Substitutions in a minibinder designed against an HPr family phosphocarrier protein

The target was an HPr family phosphocarrier protein from Bacillaceae, with the sequence: MKVIQSKSFTYKEPINLEKVYQLFNKVKSYQSNLFLCKNGLFTKGKTLVSLVSFFLTLRKGDSFVLILEGIDADQAVEVLADF

The starting design was a 94-residue minibinder: SKKKAKKLMKKIDALLDKAVKAAEEGDEEKLEKIMVQILVNTYALYVVAETLKEKKKGLNNVVKLTKKKVKGKPKAQSILRILKNLRKRLLAQQ

Computed backbone of the complex, before any changes:
């Protein structure tokens, strides 16, 4: 049975590419899929390039949601705690 | 500034050559790292442009250049798709 966990963010400062790298690598160790949502537009965060592309297009004050979906989403969501 | 944009286009041009080579060699790890650099420099090109018209022109030039470099190269087509998607996202913010 798949689990869905999410965390909402407000983009305050330009994201450090190293943090995007860390997010990608940590999520990769889980079976859950990462999705990124802004203004109702969902992007699957399957590749590092897709994550970088998403974060490059954010502006200060934008709200966005990171979503984990999968059998281990309850565990995988801990990756978002430090983000 | 026109000089900064010209320098960025030259850098993107050189990075695209490296990306196409990595794609043809099947070196996915190398391709990924080069693509991140291309995205960052393309974003810088977008930021340095002062008007929407200039922003559109710069992004369209990157896509046009990419089309030329990947023509007839099936393994490199993802490079074009990625840059078209970046252009779409950046212009949608305007």
């Amino acid at each position: 049975m798949k689990v869905i966990q999410s965390k909402s963010f407000t983009y305050k400062e330009p994201i450090n590419l190293e943090k995007v790298y860390q997010l990608f690598n940590k999520v990769k160790s889980y079976q859950s899929n990462l999705f990124l949502c802004k203004n109702g537009l969902f992007t699957k965060g399957k590749t590092l390039v897709s994550l970088v592309s998403f974060f490059l297009t954010l502006r200060k004050g934008d709200s966005f949601v990171l979503i984990l979906e999968g059998i281990d989403a309850d565990q995988a969501v801990e990756v978002l705690a430090d983000f | 500034s026109k000089k900064k944009a010209k320098k960025l286009m030259k850098k993107i041009d050189a990075l695209l050559d490296k990306a196409v080579k990595a794609a043809e060699e099947g070196d996915e790890e190398k391709l990924e790292k080069i693509m991140v650099q291309i995205l960052v420099n393309t974003y810088a090109l977008y930021v340095v442009a002062e008007t929407l018209k200039e922003k559109k022109k710069g992004l369209n030039n990157v896509v046009k250049l990419t089309k030329k470099k990947v023509k007839g190269k099936p393994k490199a087509q993802s490079i074009l798709r990625i840059l078209k998607n970046l252009r779409k996202r950046l212009l949608a913010q305007q």

All structures and effects described here were computed, and none was measured by experiment.

The first substitution in the binder, Glu32Thr, was predicted to reduce affinity. In the starting design, Glu32 lay in helix 2 and packed against Leu48 of the target, probably through the methylene groups of its flexible side chain. Threonine is shorter and branches next to the backbone, which may have made that contact harder to form. The variant could not be placed reliably on the target, and the starting design was kept.

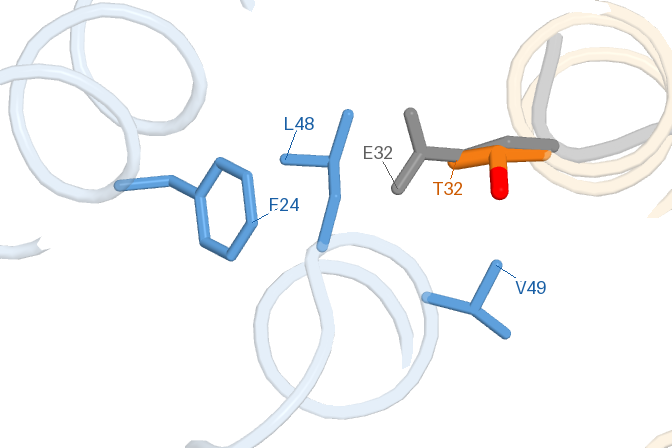
Glu32Thr, with the old side chain in gray, the new one in orange, and target residues Phe24, Leu48 and Val49 in blue. Only one of the repeated predictions is pictured each time, with dashes for its possible hydrogen bonds; the description keeps to bonds found in a majority of the models.

With Leu39Gly, further along helix 2, the modelled interaction also became weaker. The leucine had rested on Val49 and Val52, which form a hydrophobic patch on a target helix. Glycine has no side chain with which to cover these valines and also tends to destabilize helices. Either effect could explain why no dependable binding mode emerged, and Leu39 was retained.

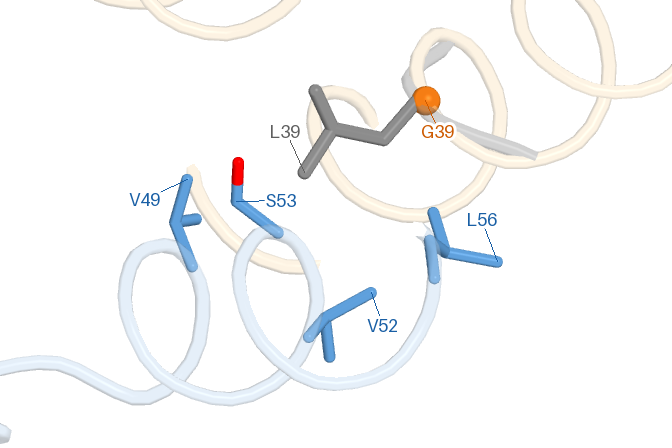
Leu39Gly, laid onto the earlier design's pose, with target residues Val49, Val52, Ser53 and Leu56.

Ile82Val, in helix 4 of the binder, left the predicted affinity essentially unchanged. Both side chains lay against target Val49. Valine is one carbon smaller but similarly branched and nonpolar, which apparently sufficed for this contact. The substitution offered no advantage and was not carried forward.

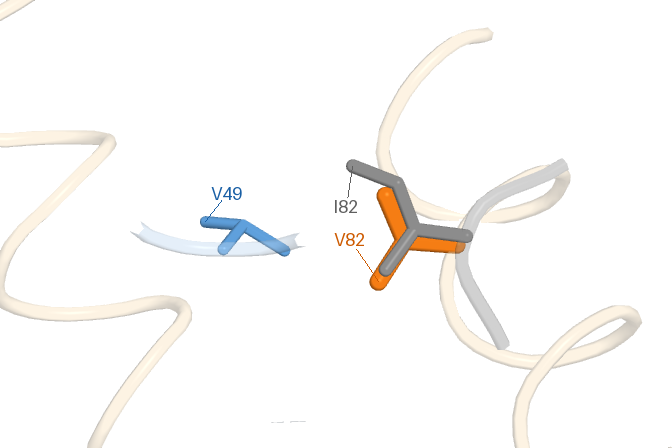
Ile82Val with target residue Val49.

The Glu32Gly variant was predicted to bind worse than the starting design. It lacked the side chain that had met target Leu48, and its position on the target was uncertain. As with threonine, the result suggested that position 32 needed enough reach to touch the leucine, although a less stable helix 2 could also have contributed.

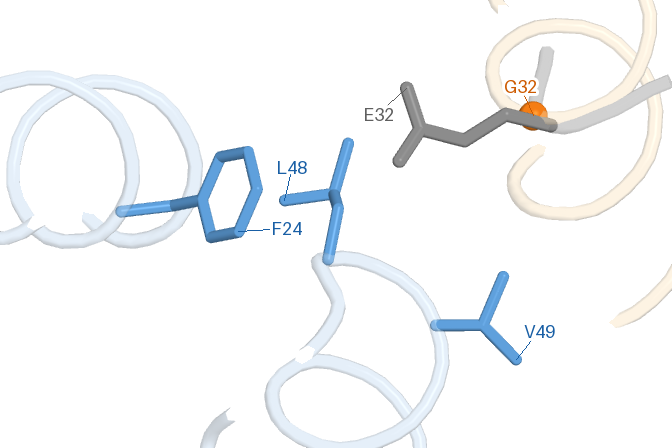
Glu32Gly with target residues Phe24, Leu48 and Val49.

Met35Leu, in helix 2, made no appreciable difference to the strength of the modelled interaction. The methionine had only grazed target Val49, whereas the leucine packed against it. A branched hydrocarbon is a natural partner for valine, but the closer contact did not translate into an overall gain, so Met35 stayed.

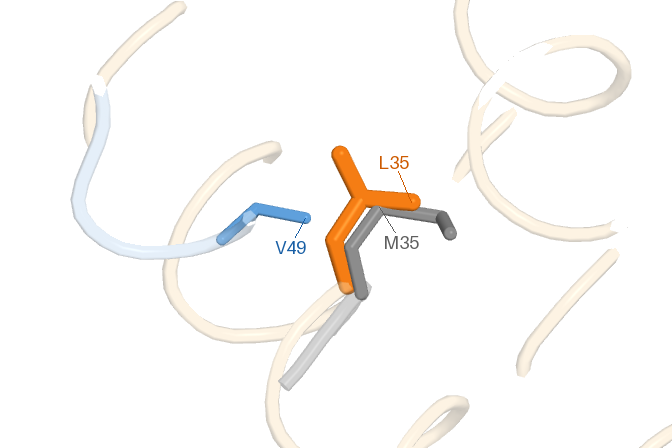
Met35Leu beside Val49 of the target.

After Gln93Lys, in the loop at the binder's C terminus, the expected affinity was about the same. Gln93 had packed against target Thr57 and formed a hydrogen bond to its backbone. Lysine gave up these contacts and merely brushed target Arg59, which is also positively charged. Elsewhere, new hydrogen bonds linked binder Glu32 to the backbone of target Leu48, and the backbone of binder Leu90 to target Arg59. These may have offset the loss, but the variant was not adopted.

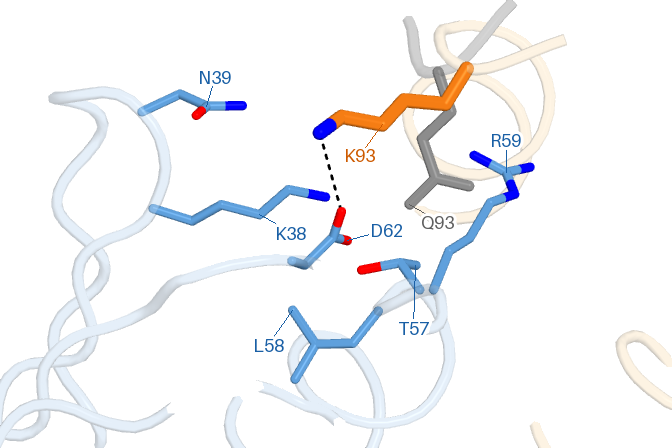
Gln93Lys with target residues including Lys38, Thr57 and Arg59.

Lys33Tyr was likewise predicted to bind about as well as the starting design. The lysine, in helix 2, had made only marginal contact with target Tyr21, and the new aromatic ring found no consistent partner. A hydrogen bond from binder Glu32 to the backbone of target Leu48 appeared again, without evident benefit. Position 33 seemed peripheral to the interface and remained lysine.

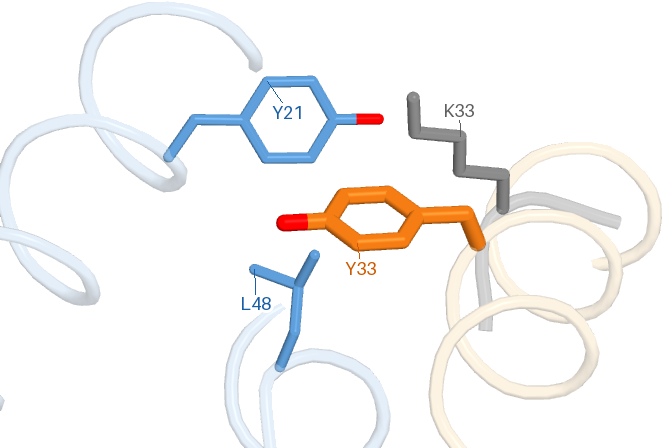
Lys33Tyr with Tyr21 and Leu48 of the target.

Shortening the loop amide by Gln93Asn had no clear effect on predicted affinity. Asparagine kept the hydrogen bond to the backbone of target Thr57 and added one to target Lys38, while its own backbone bonded to target Arg59. It no longer packed against Thr57, however. Polar groups near a chain end often bond just as readily to water, which may be why the additions brought no net gain. Glutamine was kept.

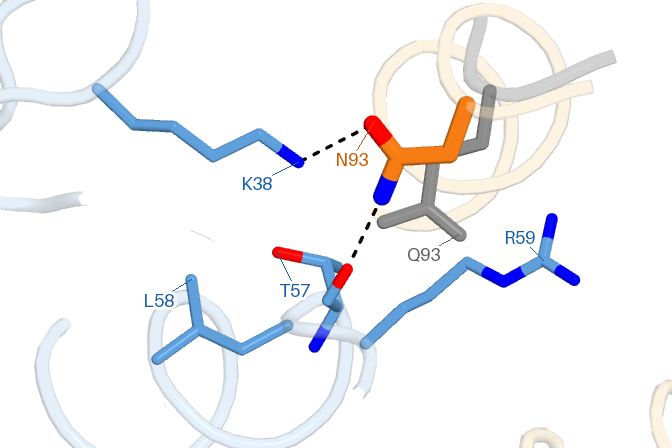
Gln93Asn with target residues Lys38, Thr57, Leu58 and Arg59.

The modelled interface deteriorated with Glu32Val. Although the glutamate's partner, target Leu48, is hydrophobic, a small hydrophobic replacement left the complex without a well-defined arrangement. Valine has nearly the shape of threonine, so the two may have shared the drawbacks of short reach and a modest tendency to form helices.

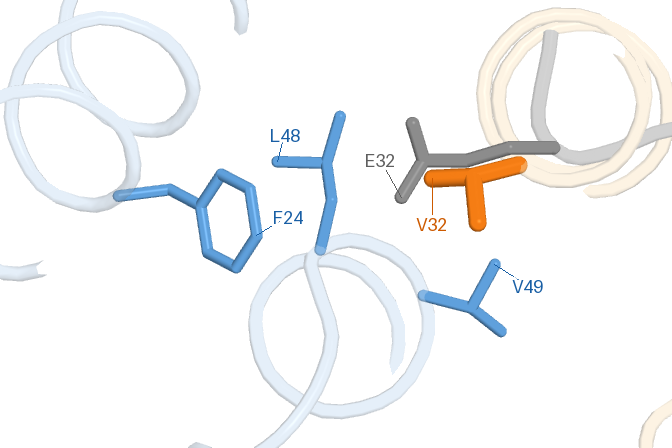
Glu32Val with target residues Phe24, Leu48 and Val49.

Glu32Ile, too, was expected to reduce affinity. Isoleucine offered more nonpolar surface than valine for target Leu48, yet it also gave no trustworthy placement from which to read new contacts. All four replacements at this position removed the negative charge and introduced either glycine or a beta-branched residue. The glutamate's advantage could therefore have come from its charge, its long flexible shape or its suitability for a helix.

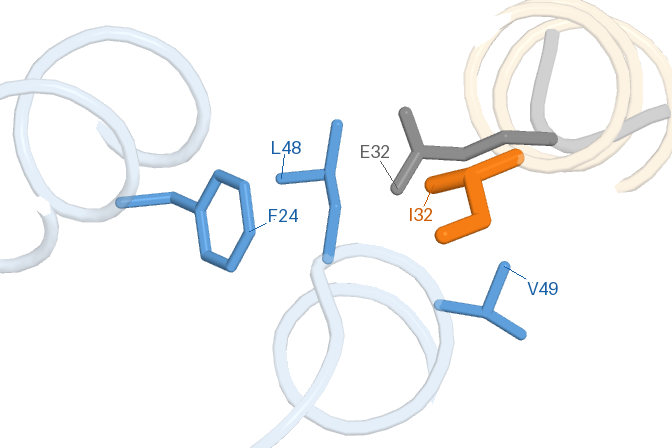
Glu32Ile with target residues Phe24, Leu48 and Val49.

Leu90Gly, in helix 4, left the modelled interaction about as strong as before. The leucine had leaned on target Thr57, which the glycine scarcely reached. This contact appeared far more dispensable than that of binder Leu39, perhaps because binder Arg89 and Gln93 also covered Thr57 in the starting design. That design remained the best so far.

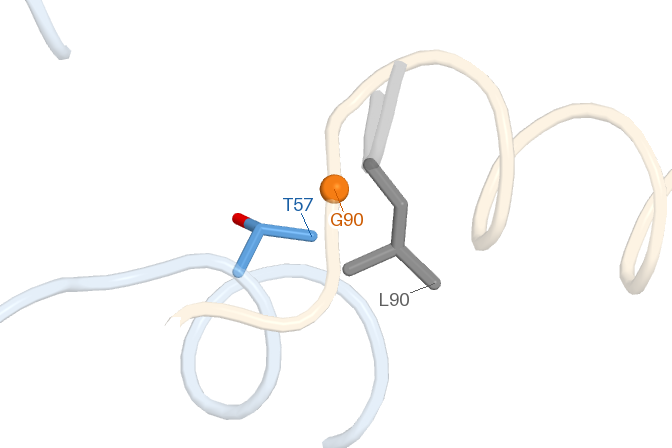
Leu90Gly beside Thr57 of the target.

Tyr43His, in helix 2, was predicted to bind far better. Tyrosine had simply packed against target Leu56, whereas histidine preserved that packing and also formed a hydrogen bond to the leucine's backbone. The smaller ring carries its polar atoms closer to the main chain than the tyrosine hydroxyl, which probably put them at a suitable distance. A hydrogen bond next to nonpolar packing may also be partly sheltered from water and so count for more. This variant became the best design so far, and His43 was carried forward.

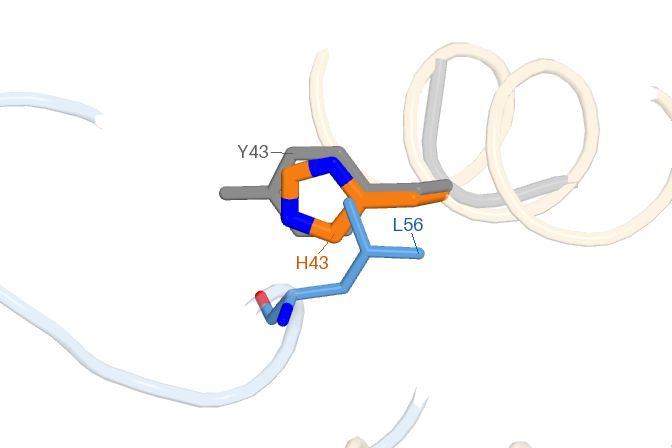
Tyr43His with target residue Leu56.

In the His43 design, Leu39Val made the modelled interaction much weaker. Leu39 had contacted target Val49, Val52 and Ser53 in this background, but valine reached only Ser53. Binder Val36 picked up a contact with target Val49, and binder Glu32 gained a hydrogen bond to the backbone of target Leu48, yet these did not compensate. Hydrophobic character alone seemed insufficient without the length of leucine, and the substitution was dropped.

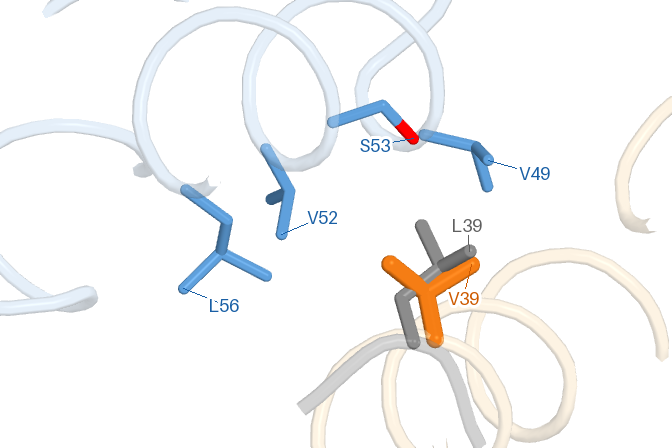
Leu39Val with target residues Val49, Val52, Ser53 and Leu56.

Gln93Met was expected neither to enhance nor to reduce affinity relative to the best design so far. In that design, Gln93 lay against target Arg59 and bonded to it through the binder's backbone. Methionine preserved both interactions and added packing against target Thr57. A backbone hydrogen bond requires no particular side chain, which was consistent with the tolerance of this position. Gln93 again stayed.

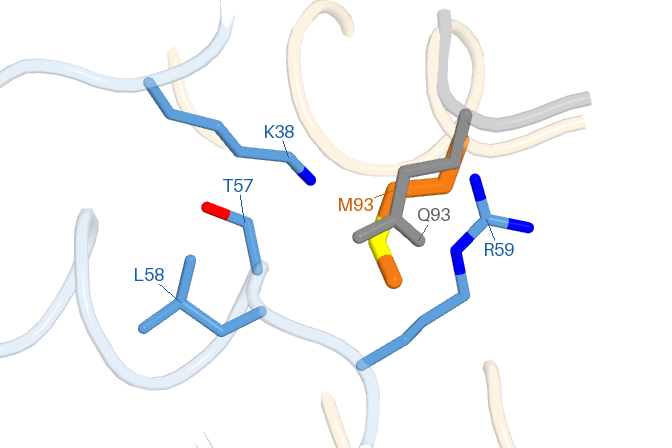
Gln93Met with target residues Lys38, Thr57, Leu58 and Arg59.

With Leu39Tyr, the modelled interface deteriorated sharply. Where leucine had fitted against target Val49, Val52 and Ser53, the tyrosine variant yielded no convincing complex. Its large, rigid ring and polar hydroxyl were probably difficult to accommodate against the target helix. Together with the glycine and valine variants, this pointed to a narrow requirement for size and shape, and leucine was retained.

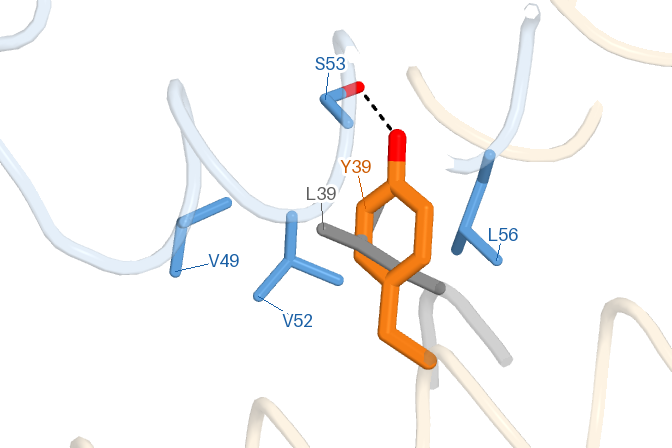
Leu39Tyr with target residues Val49, Val52, Ser53 and Leu56.

Leu86Phe, in helix 4, was expected to enhance affinity over the His43 design. The leucine had only skimmed target Ser53 and Thr57, whereas phenylalanine packed against both and extended to target Leu56. Its broad, flat ring appeared to fill space that leucine had left open, beside the same target residue that binder His43 engaged. The substitution was kept.

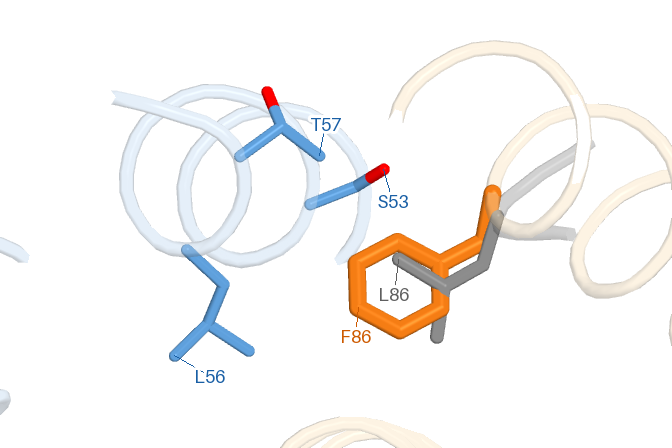
Leu86Phe with target residues Ser53, Leu56 and Thr57.

The best design overall was Tyr43His/Leu86Phe, which had a confidently modelled interface and was predicted to bind far better than the starting design. Its sequence was: SKKKAKKLMKKIDALLDKAVKAAEEGDEEKLEKIMVQILVNTHALYVVAETLKEKKKGLNNVVKLTKKKVKGKPKAQSILRILKNFRKRLLAQQ

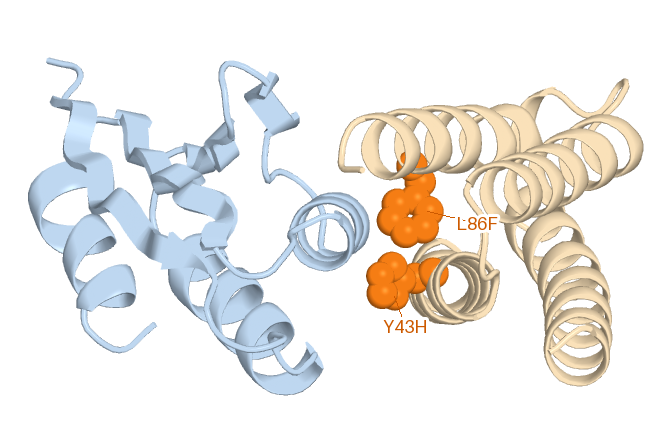
The whole final complex, with the target in pale blue, the binder in pale orange, and the substituted side chains His43 and Phe86 as orange spheres.

Overall, the predictions favored a binder whose helices 2 and 4 covered the target's helical surface from Leu48 to Thr57. The gains came around target Leu56, from a compact ring at binder position 43 that could both pack and bond to the target backbone, and from an aromatic side chain at position 86 that spanned target Ser53, Leu56 and Thr57. Leucine was preferred at position 39, against target Val52 and Ser53, and glutamate at position 32, against target Leu48. The binder's nonpolar Met35, Val36 and Ile82 completed the cover of target Leu48, Val49 and Val52, while its Arg89 bonded to target Thr43 and lay against Thr57, although Val36 and Arg89 were never varied.

The predictions argued against smaller or bulkier residues at binder position 39 and against glycine or beta-branched residues at position 32. The substitutions tried at positions 33, 35, 82, 90 and 93 were tolerated without benefit, even when they added hydrogen bonds in the terminal loop. A close fit to the target helix appeared to matter more for predicted affinity than extra contacts at its margins.